An arginine in the last strand of the target lay at the centre of the site, flanked by two more arginines that alternated with a valine and an isoleucine. The target was a DUF5615 domain-containing protein from Candidatus Woykebacteria, possibly a single domain of it, and the design was a 93-residue minibinder. All structures and effects on binding described here were computational judgements of a predicted interface, and none was measured.

Target sequence: MKFFADENIYKETVDFLREKGFKVNTVGEVGLSSAEDEEVVKYSANNKLILLTLDRRLPDIRFLPKEHSGIIVLRIRPASGEVINKTLLEFIQSNENLDFSNKLIILETNRVRIRST

Starting binder sequence: GLSSALLVIIFPVNGRRIEYWILVDDEEDIKEVAKKFVKKYLKQMGIDVKDANIKVEQIKENKYVIVVNGDDVVFVVQTANEEDFDEPEEEEQ

The predicted pose of the binder on its target:
């Protein structure tokens, strides 16, 4: 799995995922700081990365790229790095067979909502 | 707008509730769409189930249960509004 961390993802969470062996690119590292949501999503789709973003309004699915590698919106409470890291890792490990392509996923502490885009 | 119903399929998973939200056209049979989805999901998990072993039972006006292999696996299916997808998890009292 290769992730693309939006600007609002905690550095602690990026570091945690990297320590667990996942490839993580960040918006800042690719020069997209302060970019519009559309540009961030387009970059993740073009580079076959799973977009991670924190507690954000969902993008309008009508304007998403036709094909993308998945979008995970983190809506985890409490929004501490510890709880987010634990919840995210448990989701990833429990869903190793899930194909993230063209999926919009809302990850909450006790619930996952998944739809195709 | 569209005259489509969203079908929510809730998996029987310990710990975390998993919901798949599926757009169903007015002309489609909700029971058949849900049955096809469950069969496809199970096949991706390495479980190949014949149609005769998947039963859809309506338990309420907007709620169904999908039973696989005589209660080995049970899914809950509900109809929902598209706008409800973006709503946060509510606290229960």
């Amino acid at each position: 799995m290769k992730f693309f961390a939006d600007e609002n993802i905690y550095k602690e969470t990026v570091d945690f995922l990297r320590e667990k062996g996942f490839k993580v690119n960040t918006v800042g590292e690719v020069g997209l700081s302060s970019a519009e949501d559309e540009e961030v999503v387009k970059y993740s789709a073009n580079n076959k990365l799973i977009l991670l973003t924190l507690d954000r309004r969902l993008p309008d699915i009508r304007f998403l790229p036709k094909e993308h590698s998945g979008i995970i919106v983190l809506r985890i409470r409490p929004a501490s790095g510890e709880v987010i890291n634990k919840t995210l890792l448990e989701f990833i490990q429990s869903n190793e067979n899930l194909d993230f392509s063209n999926k919009l996923i809302i990850l909450e502490t006790n619930r996952v909502r998944i739809r195709s885009t | 707008g569209l005259s489509s119903a969203l079908l929510v399929i809730i998996f029987p998973v310990n710990g975390r509730r998993i919901e798949y939200w599926i757009l169903v056209d007015d002309e489609e049979d909700i029971k058949e769409v849900a049955k096809k989805f469950v069969k496809k999901y199970l096949k991706q998990m390495g479980i190949d189930v014949k149609d005769a072993n998947i039963k859809v039972e309506q338990i309420k006006e907007n709620k169904y249960v999908i039973v696989v292999n005589g209660d080995d696996v049970v899914f809950v299916v509900q109809t929902a509004n598209e706008e409800d997808f973006d709503e946060p998890e509510e606290e229960e009292q």

The binder's second strand paired with the target's Val112 and Ile114, while its second helix and the following loop lay against the target's Arg113, Arg115, Leu58 and Arg75. Each mutant was compared with the parent sequence, meaning the best design up to that point. All edits were made in the binder.

The first mutant combined p.Trp21Asp and p.Asp86Trp. Trp21 had packed on the target's Arg113 and paired with the Ile114 backbone, while Asp86 had touched the target's Leu58 and formed a salt bridge with Arg75. Where these edits were made, predicted affinity fell steeply, and the parent was kept. No reliable pose emerged. Losing the indole's broad surface or crowding position 86 could each have been responsible.

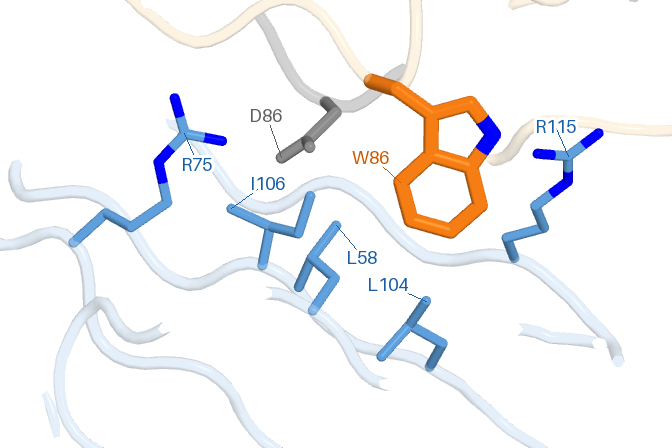
The p.Asp86Trp edit near the target's Leu58 and Arg75, with the old side chain in gray, the new one in orange and target residues in blue. Each close-up shows one of several predicted models, with close polar atoms joined by dashes; the text counts only contacts that most of the models share.

The next mutant carried p.Arg16Ser and p.Glu19Ile. Arg16 had formed a salt bridge with the target's Glu90 and rested on Asn110, Arg111 and Val112; Glu19 had paired with the target strand and formed a salt bridge with Arg113. This variant was predicted to bind far less strongly and was discarded. It could not be placed with confidence, perhaps because the strand had given up both charge pairs and much of its packing at position 16.

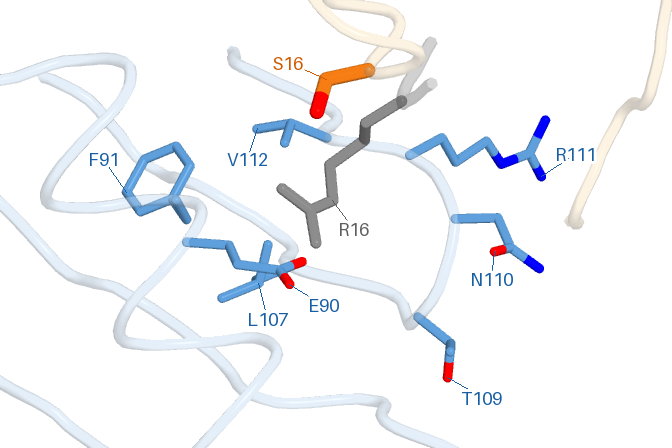
The p.Arg16Ser edit beside the target's Glu90, Phe91 and Val112.

In the third mutant, p.Arg16Leu alone replaced the arginine that had reached the target's Glu90. Once this edit was made, the modelled interaction was strengthened, and the mutant became the parent sequence. Leu16 kept the packing on the target's Asn110, Arg111 and Val112 and added Phe91. The binder's Asn14 also gained a hydrogen bond to the target's Ser94, and the binder's Ile18 met Val112. A nonpolar side chain apparently suited this patch better than a charge pair did.

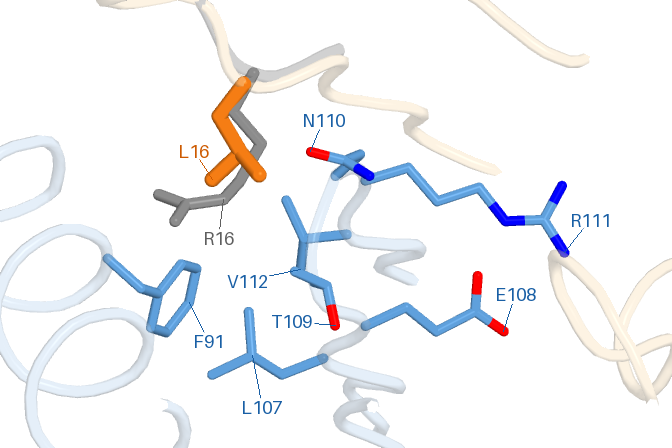
The p.Arg16Leu edit among the target's Phe91, Asn110, Arg111 and Val112.

The edits p.Tyr20Asp, p.Glu82Gly and p.Phe85Val were then made together. On the target, Tyr20 had covered Ile114, Glu82 had paired with Arg115, and Phe85 had packed on Leu58, Ile106, Arg113 and Arg115. The prediction, in brief, was much worse, so the parent stood. No credible complex was obtained, plausibly because aromatic packing and a salt bridge had been removed at once.

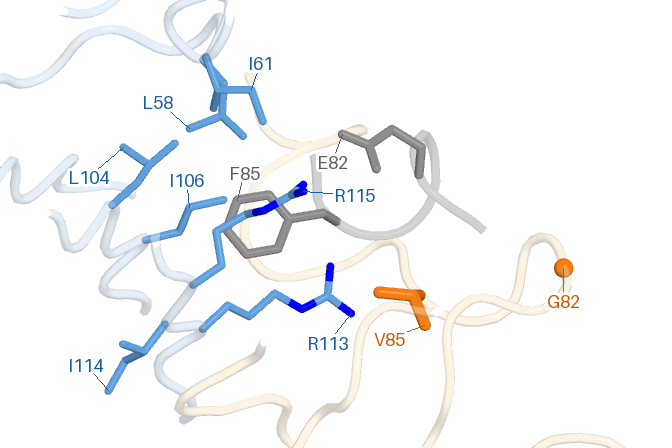
The p.Phe85Val and p.Glu82Gly edits, overlaid on the parent pose near the target's Ile106, Arg113 and Arg115.

Another mutant joined p.Phe85Pro, p.Asp86Glu and p.Glu89Lys. Phe85 and Asp86 had lain against the target's Leu58, with backbone hydrogen bonds to Arg113 and Arg75 respectively, and Glu89 had sat close to the like charge of the target's Glu108. Predicted affinity was greatly diminished, and the edits were dropped. The binding mode became uncertain. Proline was a reasonable suspect, since it lacks both an aromatic ring and an amide hydrogen and tends to distort helices.

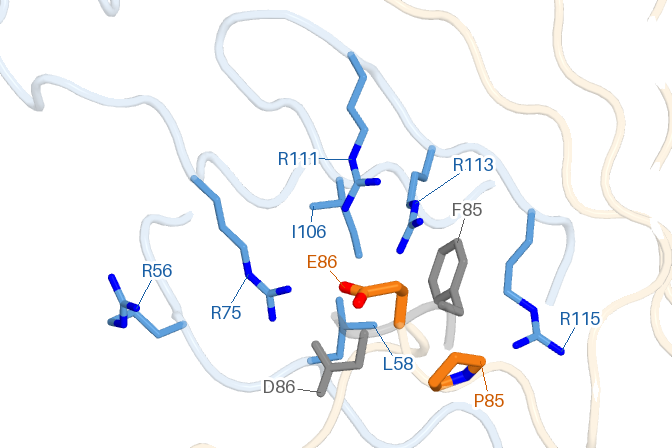
The p.Phe85Pro and p.Asp86Glu edits, overlaid on the parent pose near the target's Leu58, Arg75 and Arg113.

The sixth mutant comprised p.Asp86Tyr, p.Glu87Ser and p.Glu89Lys. Asp86 had held the target's Arg75, the Glu87 backbone had bonded to the target's Arg111 and Arg113, and Glu89 had adjoined the target's Glu108. With these edits, computed affinity climbed, and all three were carried forward. Tyr86 gave up the salt bridge but kept the Leu58 packing and the backbone bond to Arg75; Ser87 retained only the bond to Arg113; Lys89 packed on Glu108 and Arg111. Relief of charge repulsion may have helped, although no edit was isolated.

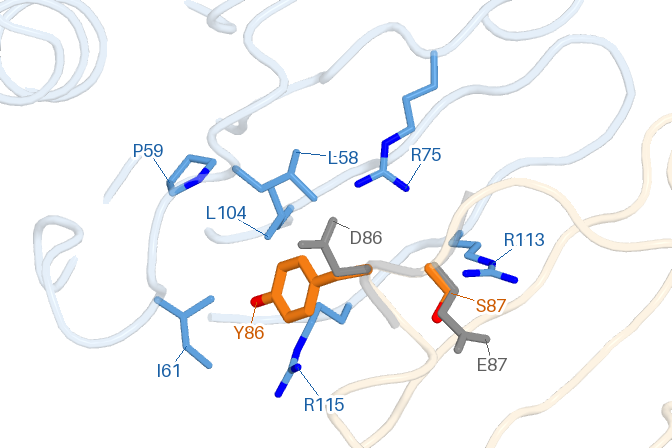
The p.Asp86Tyr and p.Glu87Ser edits near the target's Leu58, Arg75 and Arg113.

Next came p.Ile18Val and p.Trp21Tyr, at residues that had packed on the target's Val112 and Arg113 respectively. The variant was expected to bind about as strongly, and the parent was retained. Both smaller side chains reproduced the old contacts, which may explain the tolerance, although the binder's Val13 and Leu16 lost touch with the target's Ser94 and Phe91.

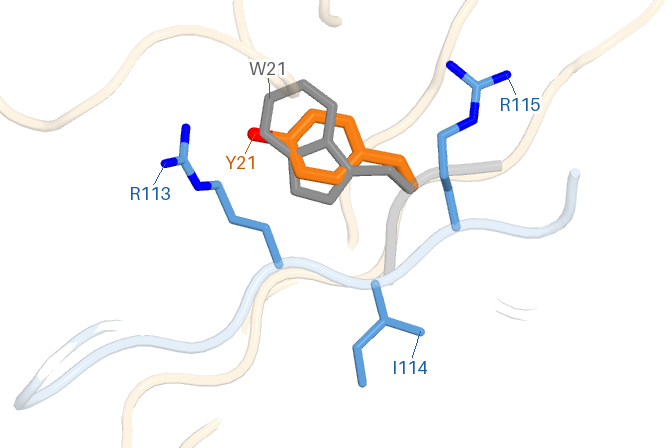
The p.Trp21Tyr edit beside the target's Arg113, Ile114 and Arg115.

The eighth mutant carried p.Arg17Ala, p.Glu19Val and p.Lys89Asn. All three original residues had packed on the target's Arg111, and Glu19 had formed salt bridges with both it and Arg113. After these edits, the modelled interaction was severely undermined, and the parent remained. No dependable pose was found. Valine favours strands but cannot balance arginine charges, which offered one possible explanation.

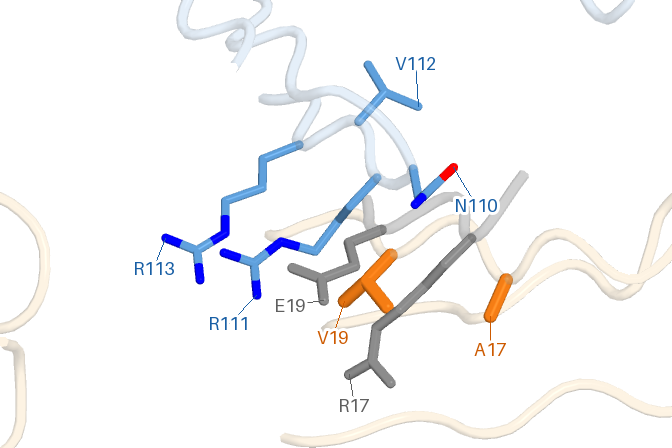
The p.Glu19Val and p.Arg17Ala edits, overlaid on the parent pose along the target's Asn110 to Arg113.

The edits p.Glu19Ala, p.Met45Trp and p.Glu82Phe followed. Glu19 had engaged the target's Arg111 and Arg113, Met45 had only grazed the target's Asn97, and Glu82 had paired with the target's Arg115. Summed up, the prediction was far worse, and none was adopted. The complex was again poorly defined. Every mutant lacking Glu19 had fared this way, suggesting a need for its negative charge, though each had carried other edits.

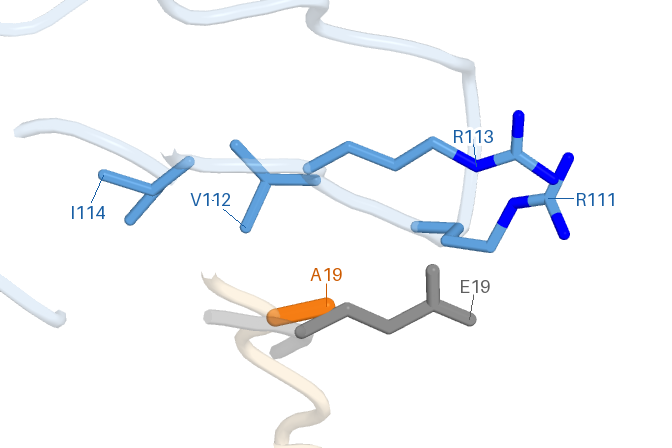
The p.Glu19Ala edit, overlaid on the parent pose by the target's Arg111 and Arg113.

The tenth mutant combined p.Gln44Ile, p.Phe85Tyr and p.Glu90Gln. Gln44 had brushed the target's Asn97, Phe85 had packed on the target's Leu104, Ile106, Arg113 and Arg115, and the binder's Glu90 had made no lasting contact. Predicted affinity was diminished relative to the parent, which was kept. The pose shifted: Tyr85 now met the target's Ile61 and Arg115 and hydrogen-bonded to the Ser116 backbone, while the binder's Glu82 lost its salt bridge. The added hydroxyl may have been unwelcome in the ring's original, largely nonpolar seat.

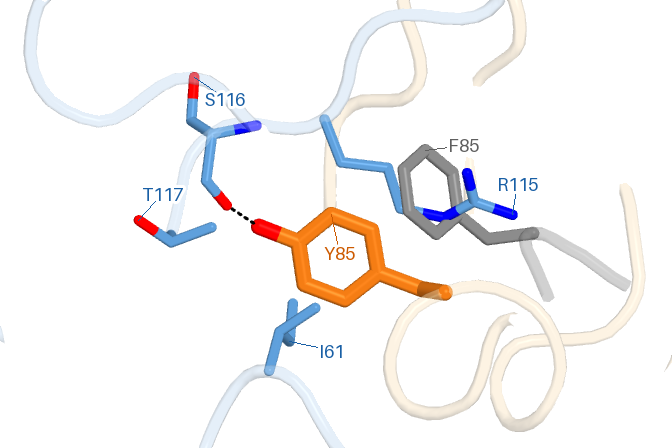
The p.Phe85Tyr edit near the target's Ile61, Arg115 and Ser116, with the parent binder overlaid on the mutant pose.

In the following mutant, p.Leu23Asp changed a residue with no persistent target contact, and p.Met45Gln changed one at the fringe of the target's Asn97. Where both were made, expected affinity rose, and this became the parent sequence. Asp23 formed a salt bridge with the target's Arg115, and Gln45 hydrogen-bonded to Asn97. The binder's Leu6 and Trp21 also came to pack on Arg115. Each edit gave a polar target residue a complementary partner, so either or both could have contributed.

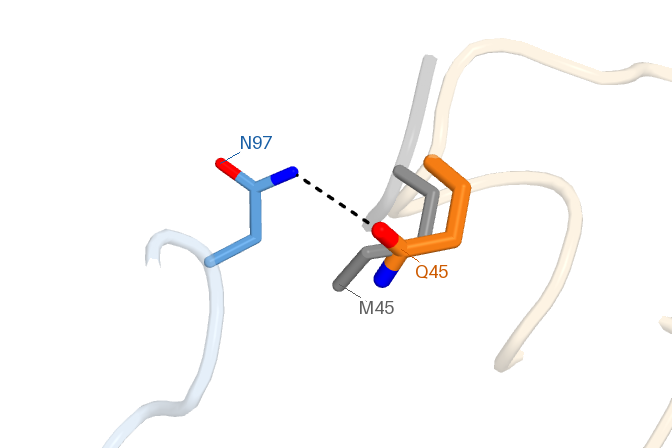
The p.Met45Gln edit beside the target's Asn97.

The twelfth mutant paired p.Trp21Tyr with p.Val49Thr. Trp21 by now lay on the target's Arg113 and Arg115, whereas Val49 had no regular partner on the target. This variant was predicted to bind less strongly and was set aside. Tyr21 preserved the tryptophan's contacts and Thr49 added none, so the contacts did not explain the decline, particularly as tyrosine had been tolerated in an earlier background.

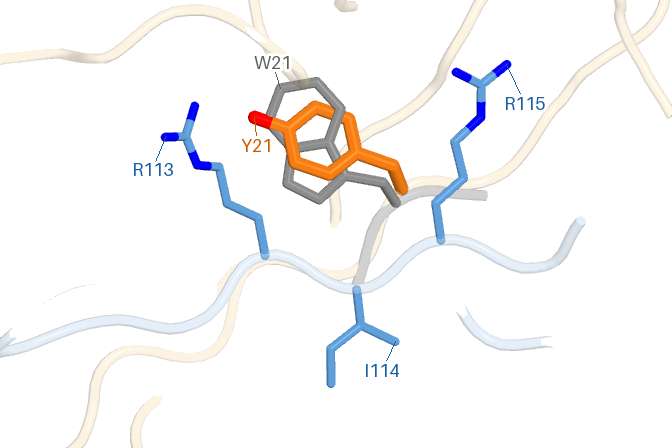
The p.Trp21Tyr edit against the target's Arg113 and Arg115.

The single edit p.Tyr20Arg replaced the ring that had covered the target's Ile114. Once it was made, the computed interaction was sharply weakened, and the parent stayed. Arg20 still reached Ile114, but the binder's Val13 and Leu16 parted from the target's Ser94 and Phe91. A flexible, positively charged side chain was presumably a poor cover for a hydrophobic residue in an arginine-rich strand.

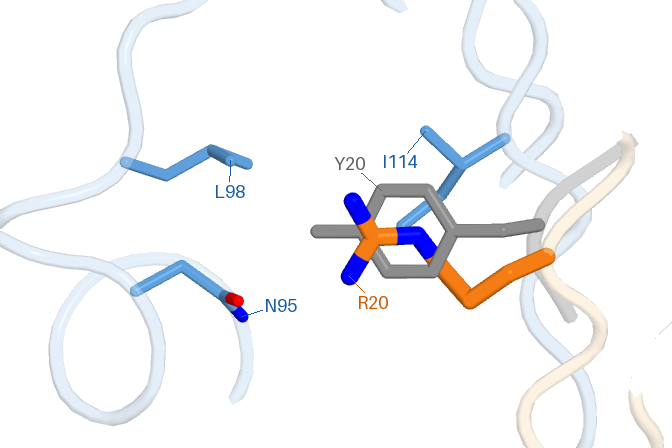
The p.Tyr20Arg edit near the target's Asn95, Leu98 and Ile114.

Both neighbouring aromatics were then exchanged, through p.Tyr20Phe and p.Trp21Tyr; they had packed on the target's Ile114 and on its Arg113 and Arg115, respectively. The predicted result was much worse, and the mutant was rejected. Both new rings kept those contacts, although the binder's Val13 left the target's Ser94. So small a change in contacts did not account for so large a drop.

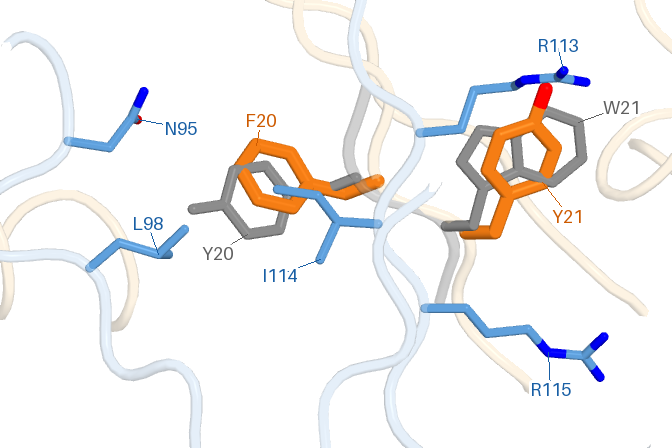
The p.Trp21Tyr and p.Tyr20Phe edits near the target's Asn95, Leu98 and Arg113 to Arg115.

The fifteenth mutant carried p.Leu16Ile and p.Pro88Asp. Leu16 had packed on the target's Phe91 and Asn110 to Val112, while Pro88 had skimmed the target's Arg75. Predicted affinity was roughly retained, and the parent was not replaced. Ile16 lost Phe91 and Val112, whereas Asp88 packed on Arg75 and formed a salt bridge with the target's Arg77. A loss and a gain may have cancelled.

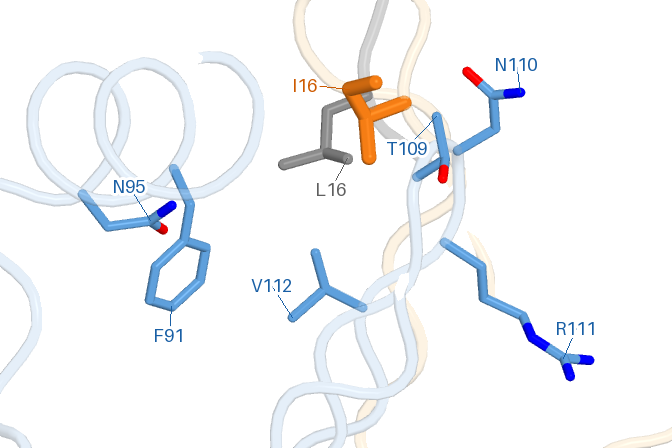
The p.Leu16Ile edit near the target's Phe91, Asn110, Arg111 and Val112.

The edit p.Ser4Gln altered a loop residue that had made no sustained contact with the target. With this edit, modelled affinity dropped markedly, and the parent was kept. Gln4 likewise found no partner, and only the packing of the binder's Val13 on the target's Ser94 disappeared, leaving the size of the effect unexplained.

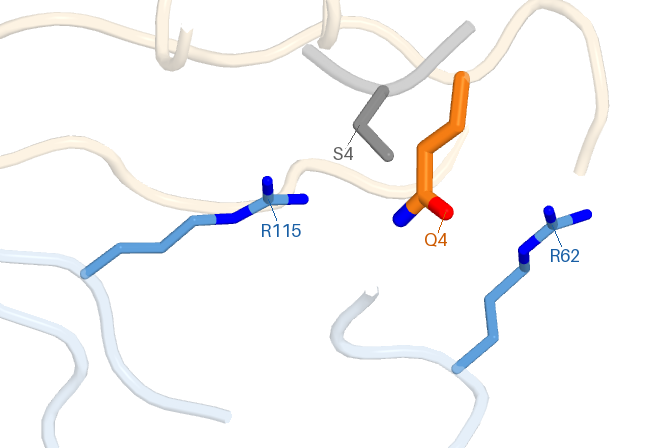
The p.Ser4Gln edit with the target's Arg62 and Arg115.

A further mutant combined p.Tyr20Phe and p.Glu91Pro. Tyr20 had rested on the target's Ile114, and Glu91 had lacked a stable contact. The variant was predicted to bind less strongly and was not adopted. Phe20 still packed on Ile114, but the binder's Asp84 and Tyr86 lost their backbone bonds to the target's Arg113 and Arg75, and its Val13 left Ser94. Proline may have disturbed the tail, although the decline of both Phe20 mutants also hinted at a role for the tyrosine hydroxyl.

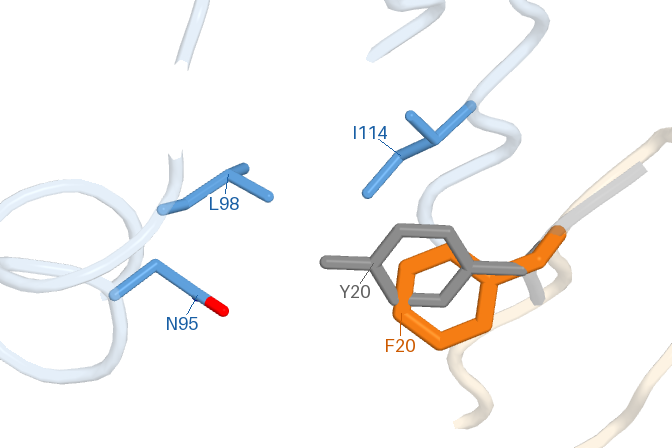
The p.Tyr20Phe edit near the target's Asn95, Leu98 and Ile114.

The best design overall was therefore the eleventh mutant, which carried p.Arg16Leu, p.Leu23Asp, p.Met45Gln, p.Asp86Tyr, p.Glu87Ser and p.Glu89Lys. Its interface was confidently modelled, and its predicted binding was far better than that of the starting design.

Final binder sequence: GLSSALLVIIFPVNGLRIEYWIDVDDEEDIKEVAKKFVKKYLKQQGIDVKDANIKVEQIKENKYVIVVNGDDVVFVVQTANEEDFYSPKEEEQ

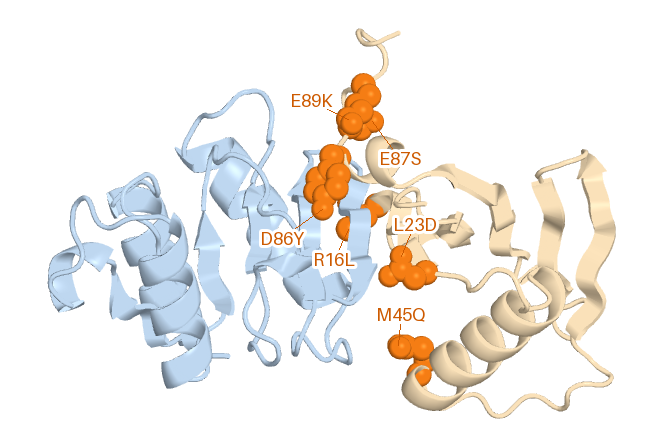
The final complex, with the target in pale blue, the binder in pale orange and side chains that differ from the start as orange spheres.

Taken together, the predictions favoured a binder strand paired with the target's Asn110 to Ile114, with side chains matched to that strand's alternating chemistry. On the hydrophobic face, they favoured leucine at binder position 16 against Phe91 and Val112, and tyrosine at 20 over Ile114; these were the choices supported by single edits. On the charged face, the best design placed Glu19 against the target's Arg111 and Arg113, Asp23 and Glu82 against Arg115, and Trp21 across Arg113 and Arg115. Around the strand, the predictions favoured the binder's Phe85 on the target's Leu104 and Ile106, Tyr86 on Leu58, and Gln45 beside Asn97, although these were only tested in combination. They argued against arginine at binder position 20 and glutamine at 4 and, less directly, against removing the acids at 19 and 82, replacing Phe85, or putting an acid in place of either strand aromatic.